# Designing a minibinder against a bacterial Aha1-like domain

A phenylalanine on one of the target's helices was the most distinctive feature of the site, an aromatic ring with histidine, tyrosine and valine nearby and charged residues farther out. The target was the C-terminal domain of a bacterial protein of the Activator of Hsp90 ATPase homologue 1/2-like family, and the binder had 64 residues.

Target sequence: MDGHPSFPDPVTKSIDIQAAPTTVWQALTDPVRMPAWMSEEPLEVVTDWAIGSPIVIRGVLHGRLRFENSGIVRVFEAGRALEYSHWSSLSRRALADAPENHVGIALRLHPSDHGTRLELYLSNLGHYAVYGHMNFYWEVTLAVLKRYCEAEAR

Starting binder: MKLIEITRKEMYSFLELVGFYYPSPFREVGYDPFYLTPDGKIYITEEAYKFLKKSAEEILDEEE

The predicted pose of the binder on its target:
């Protein structure tokens, strides 16, 4: 309707991180560490990683506009894989908070000769703005996560 | 065409604030206006930046 190009759904990405899988896993799952690589602005991450329980990520854009990303933990295999759903309050005008609009965010770790190979899967993107946000956010943020984990491993 | 470096915060503002408005401001500047480098830097044309920044500021003023 708005003339956007077609886009992939799901999106897959991978990155090689020169840090042990345990270091990468801790960065991905510790709510105290997650804000350091997820955002340049203050971020609050609330989760106990129990399957079926909430994961909520709260922040502020430009110190002015509060937002909340909410979801449910779908998969949690310690040290190997996690998945949670995602819906952002910023999309509320266009997309109702309903299952058909819940993005899937999945991460899998594989040990490698030089550390860890991390794979990301983004599913149920459905809307170009969601695709754009998720695709560009995660492309940049995986690079930040890599640097964060590699600095922690020293 | 002149490229300028922007922050991740600025990119998020464009994607999250502007991207859900209809008609999308991205129709005017292209739907893939960001040039991403392997080291995590973000570039955009000066023209696209000015348009998207103006759109984002108008939205922020309305949402507050």
């Amino acid at each position: 309707m708005d003339g956007h190009p077609s886009f992939p759904d799901p999106v897959t990405k991978s990155i090689d991180i020169q840090a042990a899988p345990t270091t990468v896993w801790q960065a991905l799952t510790d709510p105290v560490r997650m804000p350091a690589w997820m955002s340049e602005e203050p971020l609050e991450v609330v989760t106990d990683w129990a399957i079926g329980s909430p994961i909520v990520i709260r922040g502020v854009l430009h110190g002015r506009l509060r937002f909340e990303n909410s979801g449910i933990v779908r998969v949690f295999e310690a040290g190997r894989a996690l998945e949670y759903s995602h819906w952002s309050s910023l999309s509320r005008r266009a997309l109702a908070d309903a299952p058909e609009n819940h993005v899937g965010i999945a991460l899998r770790l594989h040990p490698s000769d030089h550390g860890t190979r991390l794979e990301l899967y983004l599913s149920n993107l459905g809307h170009y703005a969601v695709y754009g946000h998720m695709n560009f956010y995660w492309e940049v943020t995986l690079a930040v996560l890599k640097r964060y984990c590699e600095a922690e491993a020293r | 065409m002149k490229l300028i470096e922007i922050t991740r915060k600025e990119m998020y503002s464009f994607l999250e604030l502007v991207g859900f408005y209809y008609p999308s401001p991205f129709r005017e500047v292209g739907y893939d206006p960001f040039y991403l480098t392997p080291d995590g830097k973000i570039y955009i044309t000066e023209e696209a930046y000015k348009f998207l920044k103006k759109s984002a500021e108008e939205i922020l003023d309305e949402e507050e």

All structures and binding outcomes here were computed predictions, and none was measured. Each variant was compared with the parent sequence, meaning the best design up to that point. Edited positions belong to the binder and the partners they touch belong to the target, including that phenylalanine, F136.

## The rim of the interface

The first variant was K9S+F26Y. K9, on the binder's first helix, formed a salt bridge with target E41 and a backbone hydrogen bond to E40, while F26 had no stable partner. The model rated the variant far more likely to bind, and it became the parent sequence. S9 only grazed the target and Y26 remained free, although binder T7 now met E40 and M11 met Y137. A smaller residue may have let the helix settle, but the contacts did not clearly explain the gain.

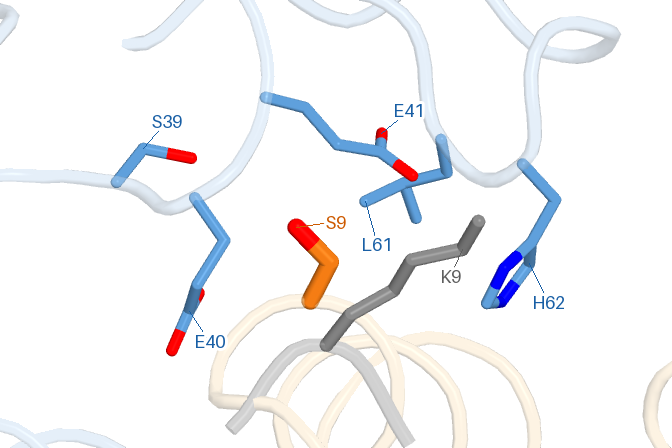
K9S beside target S39, E40, E41, L61 and H62, with the old side chain gray, the new one orange and target residues blue. Only one of the repeated predictions is pictured each time, with dashes for its possible hydrogen bonds; some don't hold up in repeat predictions, and the text doesn't count them.

D39E+E63D+E64P altered three acidic residues: D39 bonded through its backbone to target R147, E63 paired with R92 and R93, and E64 paired with R64. Binding became less likely, by the model. E39 hardly reached R147, the shorter D63 kept only R93, and P64 had no partner. The lost bond to R147 was a plausible cause, as was a rigid proline at the end of the helix.

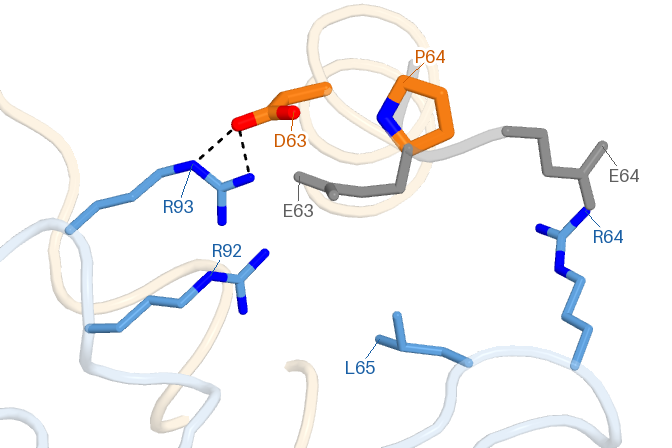
E63D+E64P with target R64, L65, R92 and R93.

In S13L+Y31I+G40W, the outgoing S13 had hydrogen-bonded to target H62, Y31 had lain against G3, H4, P5 and Y128, and G40 had skirted V140 and its neighbors. This variant was predicted to be much less likely to bind. L13 could not supply the hydrogen bond and I31 lost contact. W40 reached E139, A143 and R147, but its bulk may have disrupted the bond from binder D39, which disappeared.

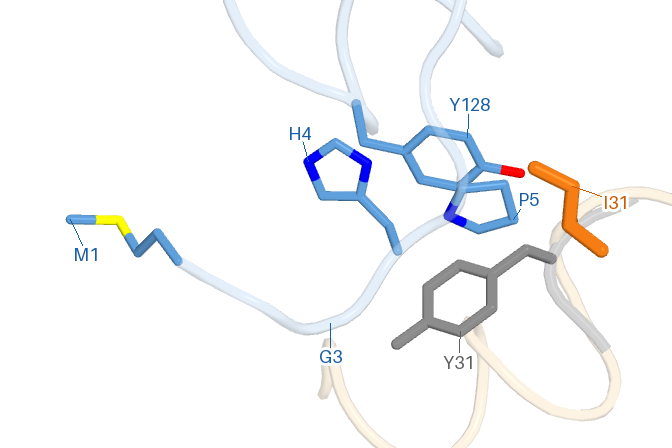
Y31I with target M1, G3, H4, P5 and Y128.

## The central face and its neighbors

E16L+F20I+E63L replaced a glutamate bonded to target H133, a phenylalanine spread over S91, A94, L95, H127, A129 and V130, and the glutamate paired with R92 and R93. The modelled likelihood of binding rose, and all three edits were retained. L16 packed against L90, V130 and H133, I20 against S91, A94 and L95, and L63 against L65 and R93. Leucine probably suited the largely nonpolar surroundings of position 16 better than a charge, though no edit was tested alone.

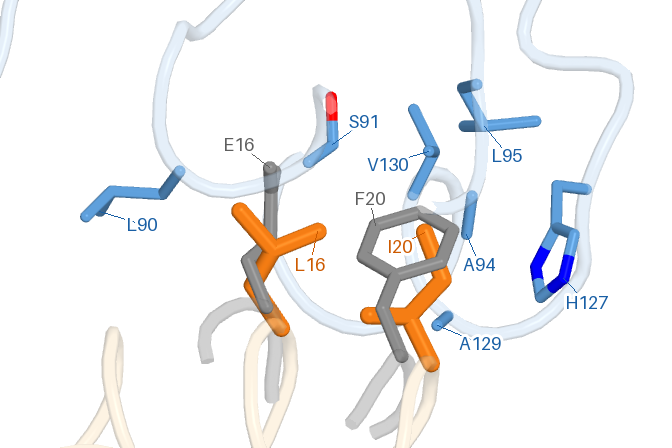
F20I+E16L among target L90, S91, A94, L95, H127, A129 and V130.

Next came F34Y+E64S. Strand residue F34 had no consistent contact in the parent sequence, and E64 still paired with target R64. The result was more likely to bind, by the model, and was carried forward. Y34 rested on F136, while S64 only brushed R64 and L65. Aromatic packing may have outweighed a salt bridge at the edge, where water competes for charges.

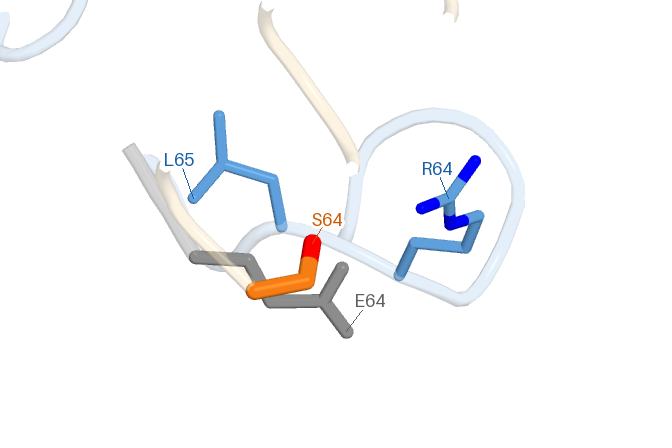
E64S near target R64 and L65.

Y12E+Y31Q+Y34F changed three tyrosines. Y12 touched target L61, F67, L90 and H133 and bonded to N69 and S88. Y31 bonded to the Y128 backbone and covered Y131, G132 and F136, and Y34 also touched F136. The model judged this variant less likely to bind. E12 bonded to H133 and F34 kept F136, but Q31 touched only P5, suggesting that lost aromatic coverage at position 31 was costly.

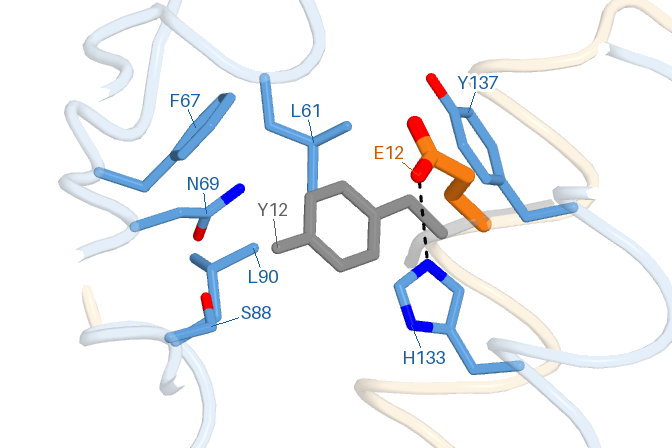
Y12E with target L61, F67, N69, S88, L90, H133 and Y137.

Y12E+Y26H+P33S replaced the same well-connected Y12 and two loop residues that lacked stable partners. The prediction shifted toward more likely binding, making this the parent sequence. E12 lay against target L90 and H133, S33 stayed free, and H26 bonded to the G3 and H4 backbones while packing on Y128. That new attachment may have supplied the gain. Y12E was evidently tolerable here, which cast more suspicion on Y31Q in the preceding variant.

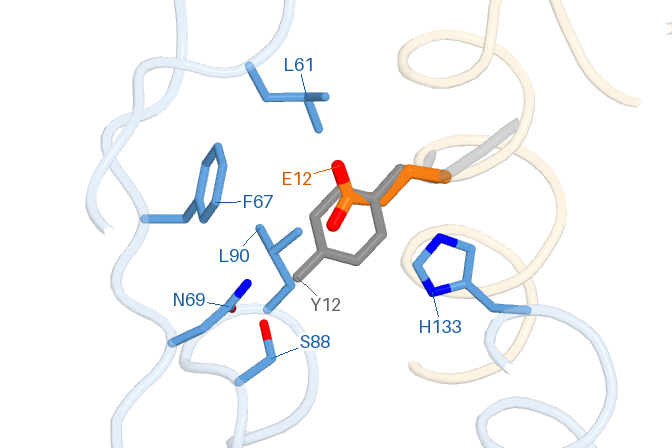
Y12E beside target L61, F67, N69, S88, L90 and H133.

S13G+L16F affected the serine bonded to target H62 and the leucine set against L90, V130 and H133. Binding was computed to be less likely. G13 lost the bond, and F16 reached S88 and S91 but left V130. Glycine tends to destabilize helices, and the ring may have fitted less well than leucine.

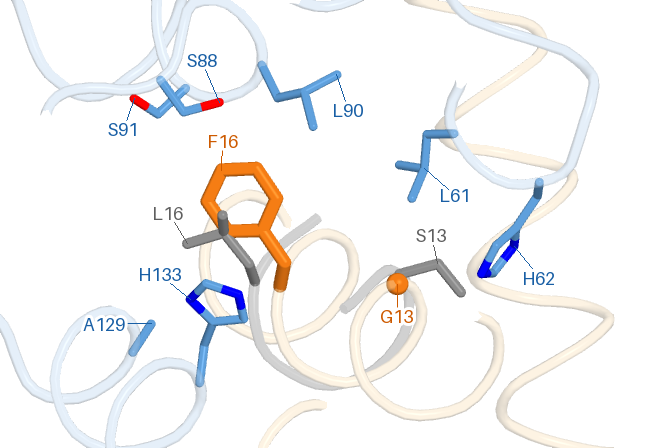
L16F+S13G with target L61, H62, S88, L90, S91, A129 and H133.

Before S9A+E12D+E57K, S9 hydrogen-bonded to target E41, E12 touched L90 and H133, and E57 paired with R64. These edits left the binder far less likely to bind, by the model. A9 lacked the bonding hydroxyl, D12 bonded to H133 but lost L90, and K57 had no partner. Placing a positive charge near R64 probably added to the cost.

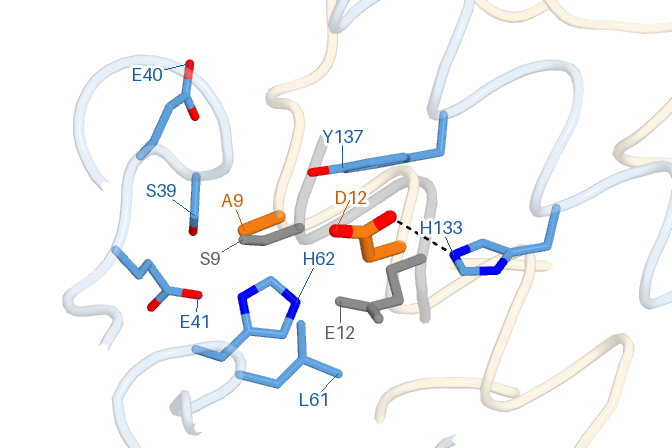
S9A+E12D with target S39, E40, E41, L61, H62, H133 and Y137.

## The strands and the first helix

D39V+G40Y+S64E replaced the aspartate whose backbone bonded to target R147, the glycine near V140, A143 and V144, and the serine near R64. The predicted chance of binding fell sharply. V39 lost R147, although Y40 packed on V140 and E64 regained its salt bridge. As with G40W, a large side chain may have distorted this corner of the binder.

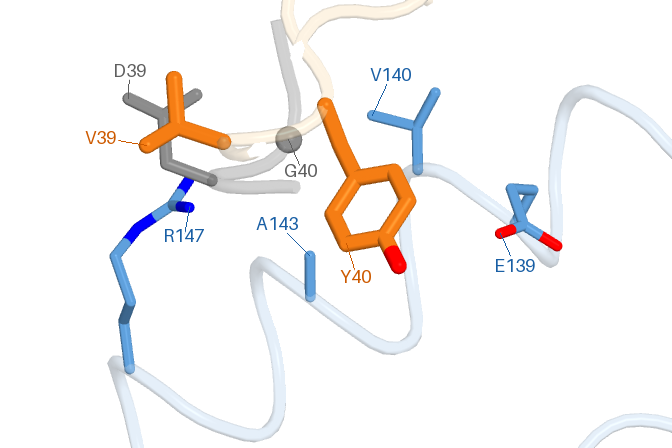
G40Y+D39V near target E139, V140, A143 and R147.

S9G+S13T changed the serines bonded to target E41 and H62, respectively. By the model, the pair made binding much less likely. T13 kept its bond and added L61, whereas G9 bonded only through its backbone, to E40. Binder R8 also lost bonds to M38 and E40. Flexible glycine and branched threonine both suit helices poorly, so a loosened helix was one possible explanation.

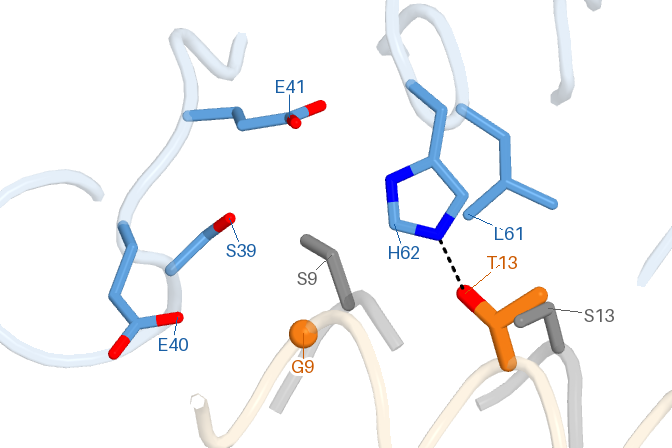
S9G+S13T beside target S39, E40, E41, L61 and H62.

In I20Y+P38W, the original I20 packed on target S91, A94, L95, H127 and A129, and P38 grazed A143. The variant came out less likely to bind in the model. Y20 covered a similar patch and W38 gained nothing, while binder R8 again lost bonds to M38 and E40. The larger ring at position 20 may have nudged the helix.

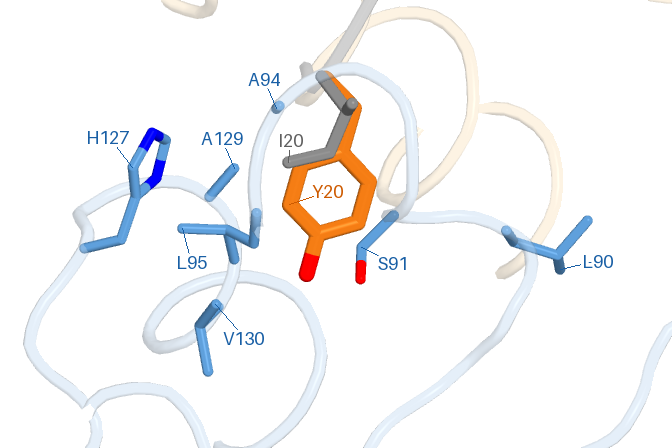
I20Y with target L90, S91, A94, L95, H127, A129 and V130.

R8Y+L16S+L60N involved three separate patches. R8 bonded to the target's W37 and M38 backbones and to T141, paired with E40, and packed on Y137, V140 and V144. L16 touched L90, V130 and H133, and L60 touched L65. Predicted binding became far less likely, and the model could not place the binder reliably. Removing a polar network and two hydrophobic contacts together probably left too little to hold it.

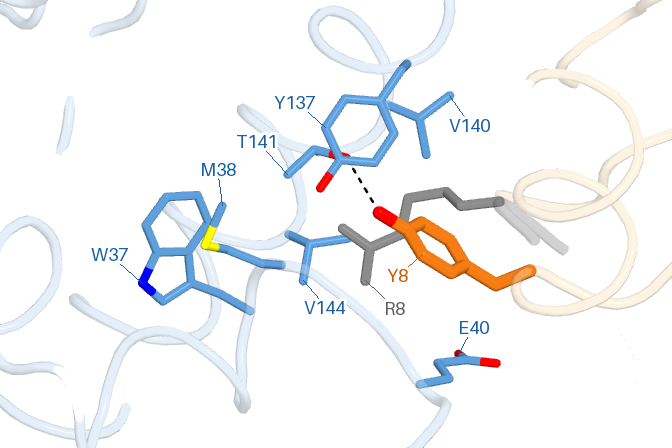
R8Y with target W37, M38, E40, Y137, V140, T141 and V144.

## Around F136 and the adjoining pockets

Y34E+L36M changed two strand residues that touched target F136, with L36 also reaching E139 and V140. The model found binding less likely. Neither replacement held a contact, consistent with glutamate suiting an aromatic surface poorly and flexible methionine fitting less snugly than leucine.

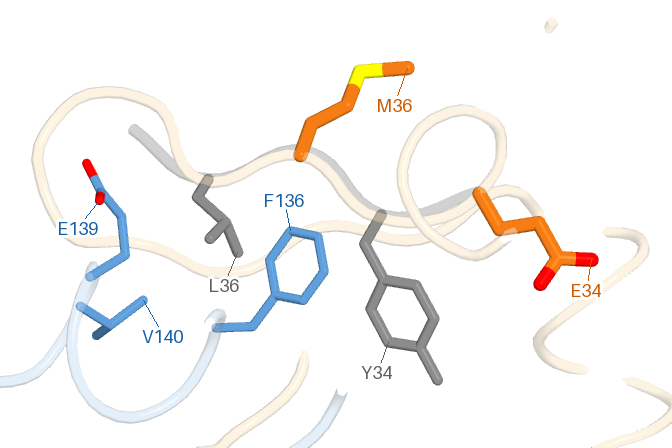
L36M+Y34E near target F136, E139 and V140.

H26E+Y31G fell in the loop, where H26 held target G3, H4 and Y128, and Y31 lay along Y128, Y131, G132 and F136. This variant was less likely to bind, by the model. Both positions lost their partners, suggesting that the two rings had helped fasten the loop.

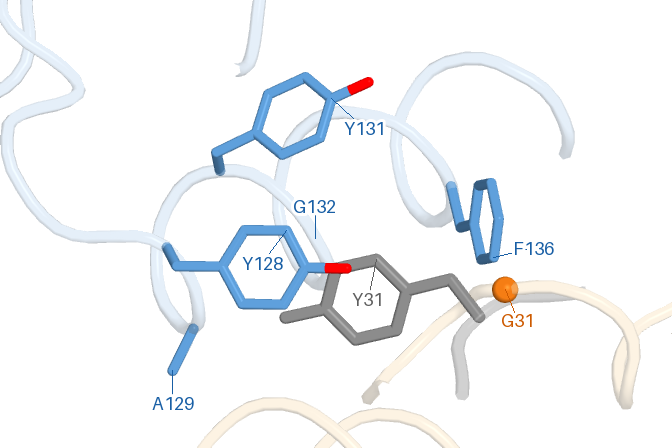
Y31G with target Y128, A129, Y131, G132 and F136.

R8F+G19S replaced the arginine bonded to target W37, M38, E40 and T141, along with a glycine just touching H127 and A129. The computed likelihood of binding dropped steeply, and the binder shifted position. S19 met A129, and F8 packed on E40, F136, Y137 and V140 without any hydrogen bonds. Packing alone apparently could not replace arginine's polar network, although G19S may have contributed.

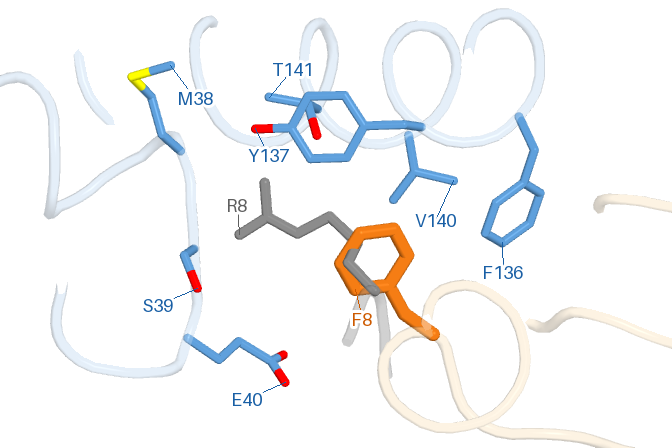
R8F among target M38, S39, E40, F136, Y137, V140 and T141.

T7S+I20R+D39N altered the threonine against target E40, the isoleucine on the A94 and L95 patch, and the aspartate bonded to R147. The model rated this design much less likely to bind. N39 preserved the backbone bond and S7 scarcely touched E40. R20 bonded to S91 and H133 but abandoned the nonpolar packing, the likeliest source of the loss.

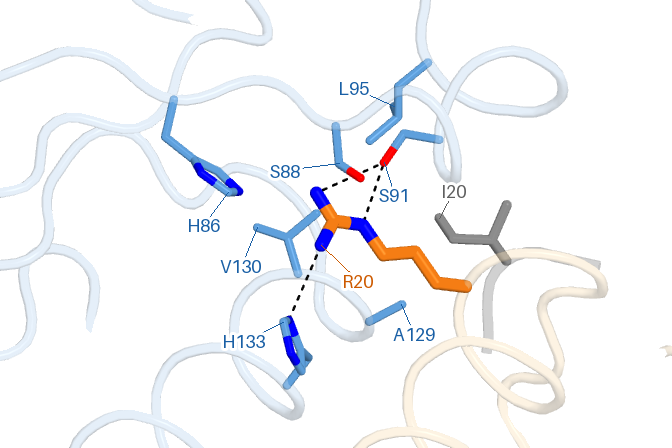
I20R with target H86, S88, S91, L95, A129, V130 and H133.

E12S+Y31V changed the glutamate against target L90 and H133 and the tyrosine spanning Y128 to F136. Binding was less likely, by the model. S12 bonded to H133 and touched F136, but V31 merely skimmed Y128, Y131 and N135, probably being too short to replace the ring.

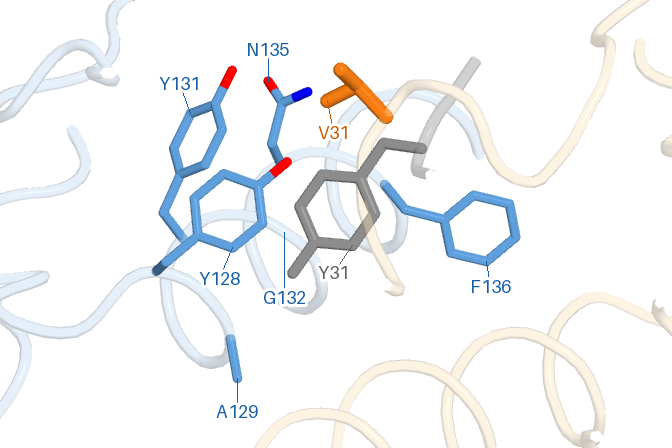
Y31V near target Y128, A129, Y131, G132, N135 and F136.

## The interface as a whole

The best design was the one produced by Y12E+Y26H+P33S. It differed from the start by K9S+Y12E+E16L+F20I+F26H+P33S+F34Y+E63L+E64S and was predicted to be far more likely to bind, with a confidently modelled interface.

Final binder: MKLIEITRSEMESFLLLVGIYYPSPHREVGYDSYYLTPDGKIYITEEAYKFLKKSAEEILDELS

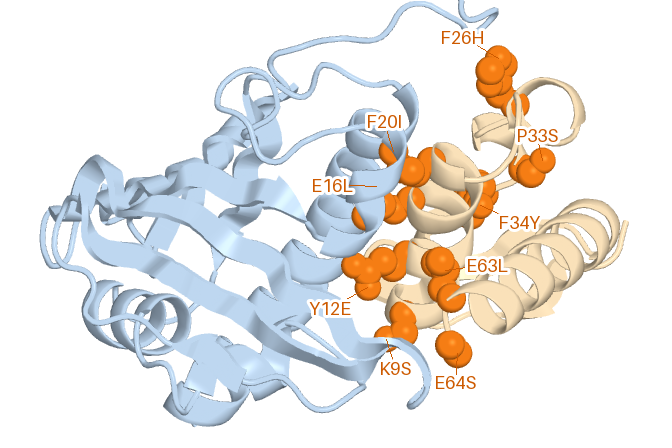
The final complex, with the target pale blue, the binder pale orange and side chains that differ from the start as orange spheres.

Because edits always came in groups, preferences at single positions remained inferences. On the binder's first helix, the predictions favored arginine at 8 for the polar groups around target E40 and T141, serines at 9 and 13 for E41 and H62, and aliphatic residues at 16 and 20 for the patch around L90, L95 and V130. Elsewhere they favored histidine at 26 against the target's N-terminal loop, tyrosine at 31 along Y128 to F136, an aromatic ring at 34 and leucine at 36 on F136, and an acidic residue at 57 facing R64. Salt bridges from positions 9, 63 and 64 appeared dispensable. The predictions disfavored aromatic replacements at 8, bulk at 40, glycine at 9 or 13, tyrosine or arginine at 20, and every tested substitute for Y31.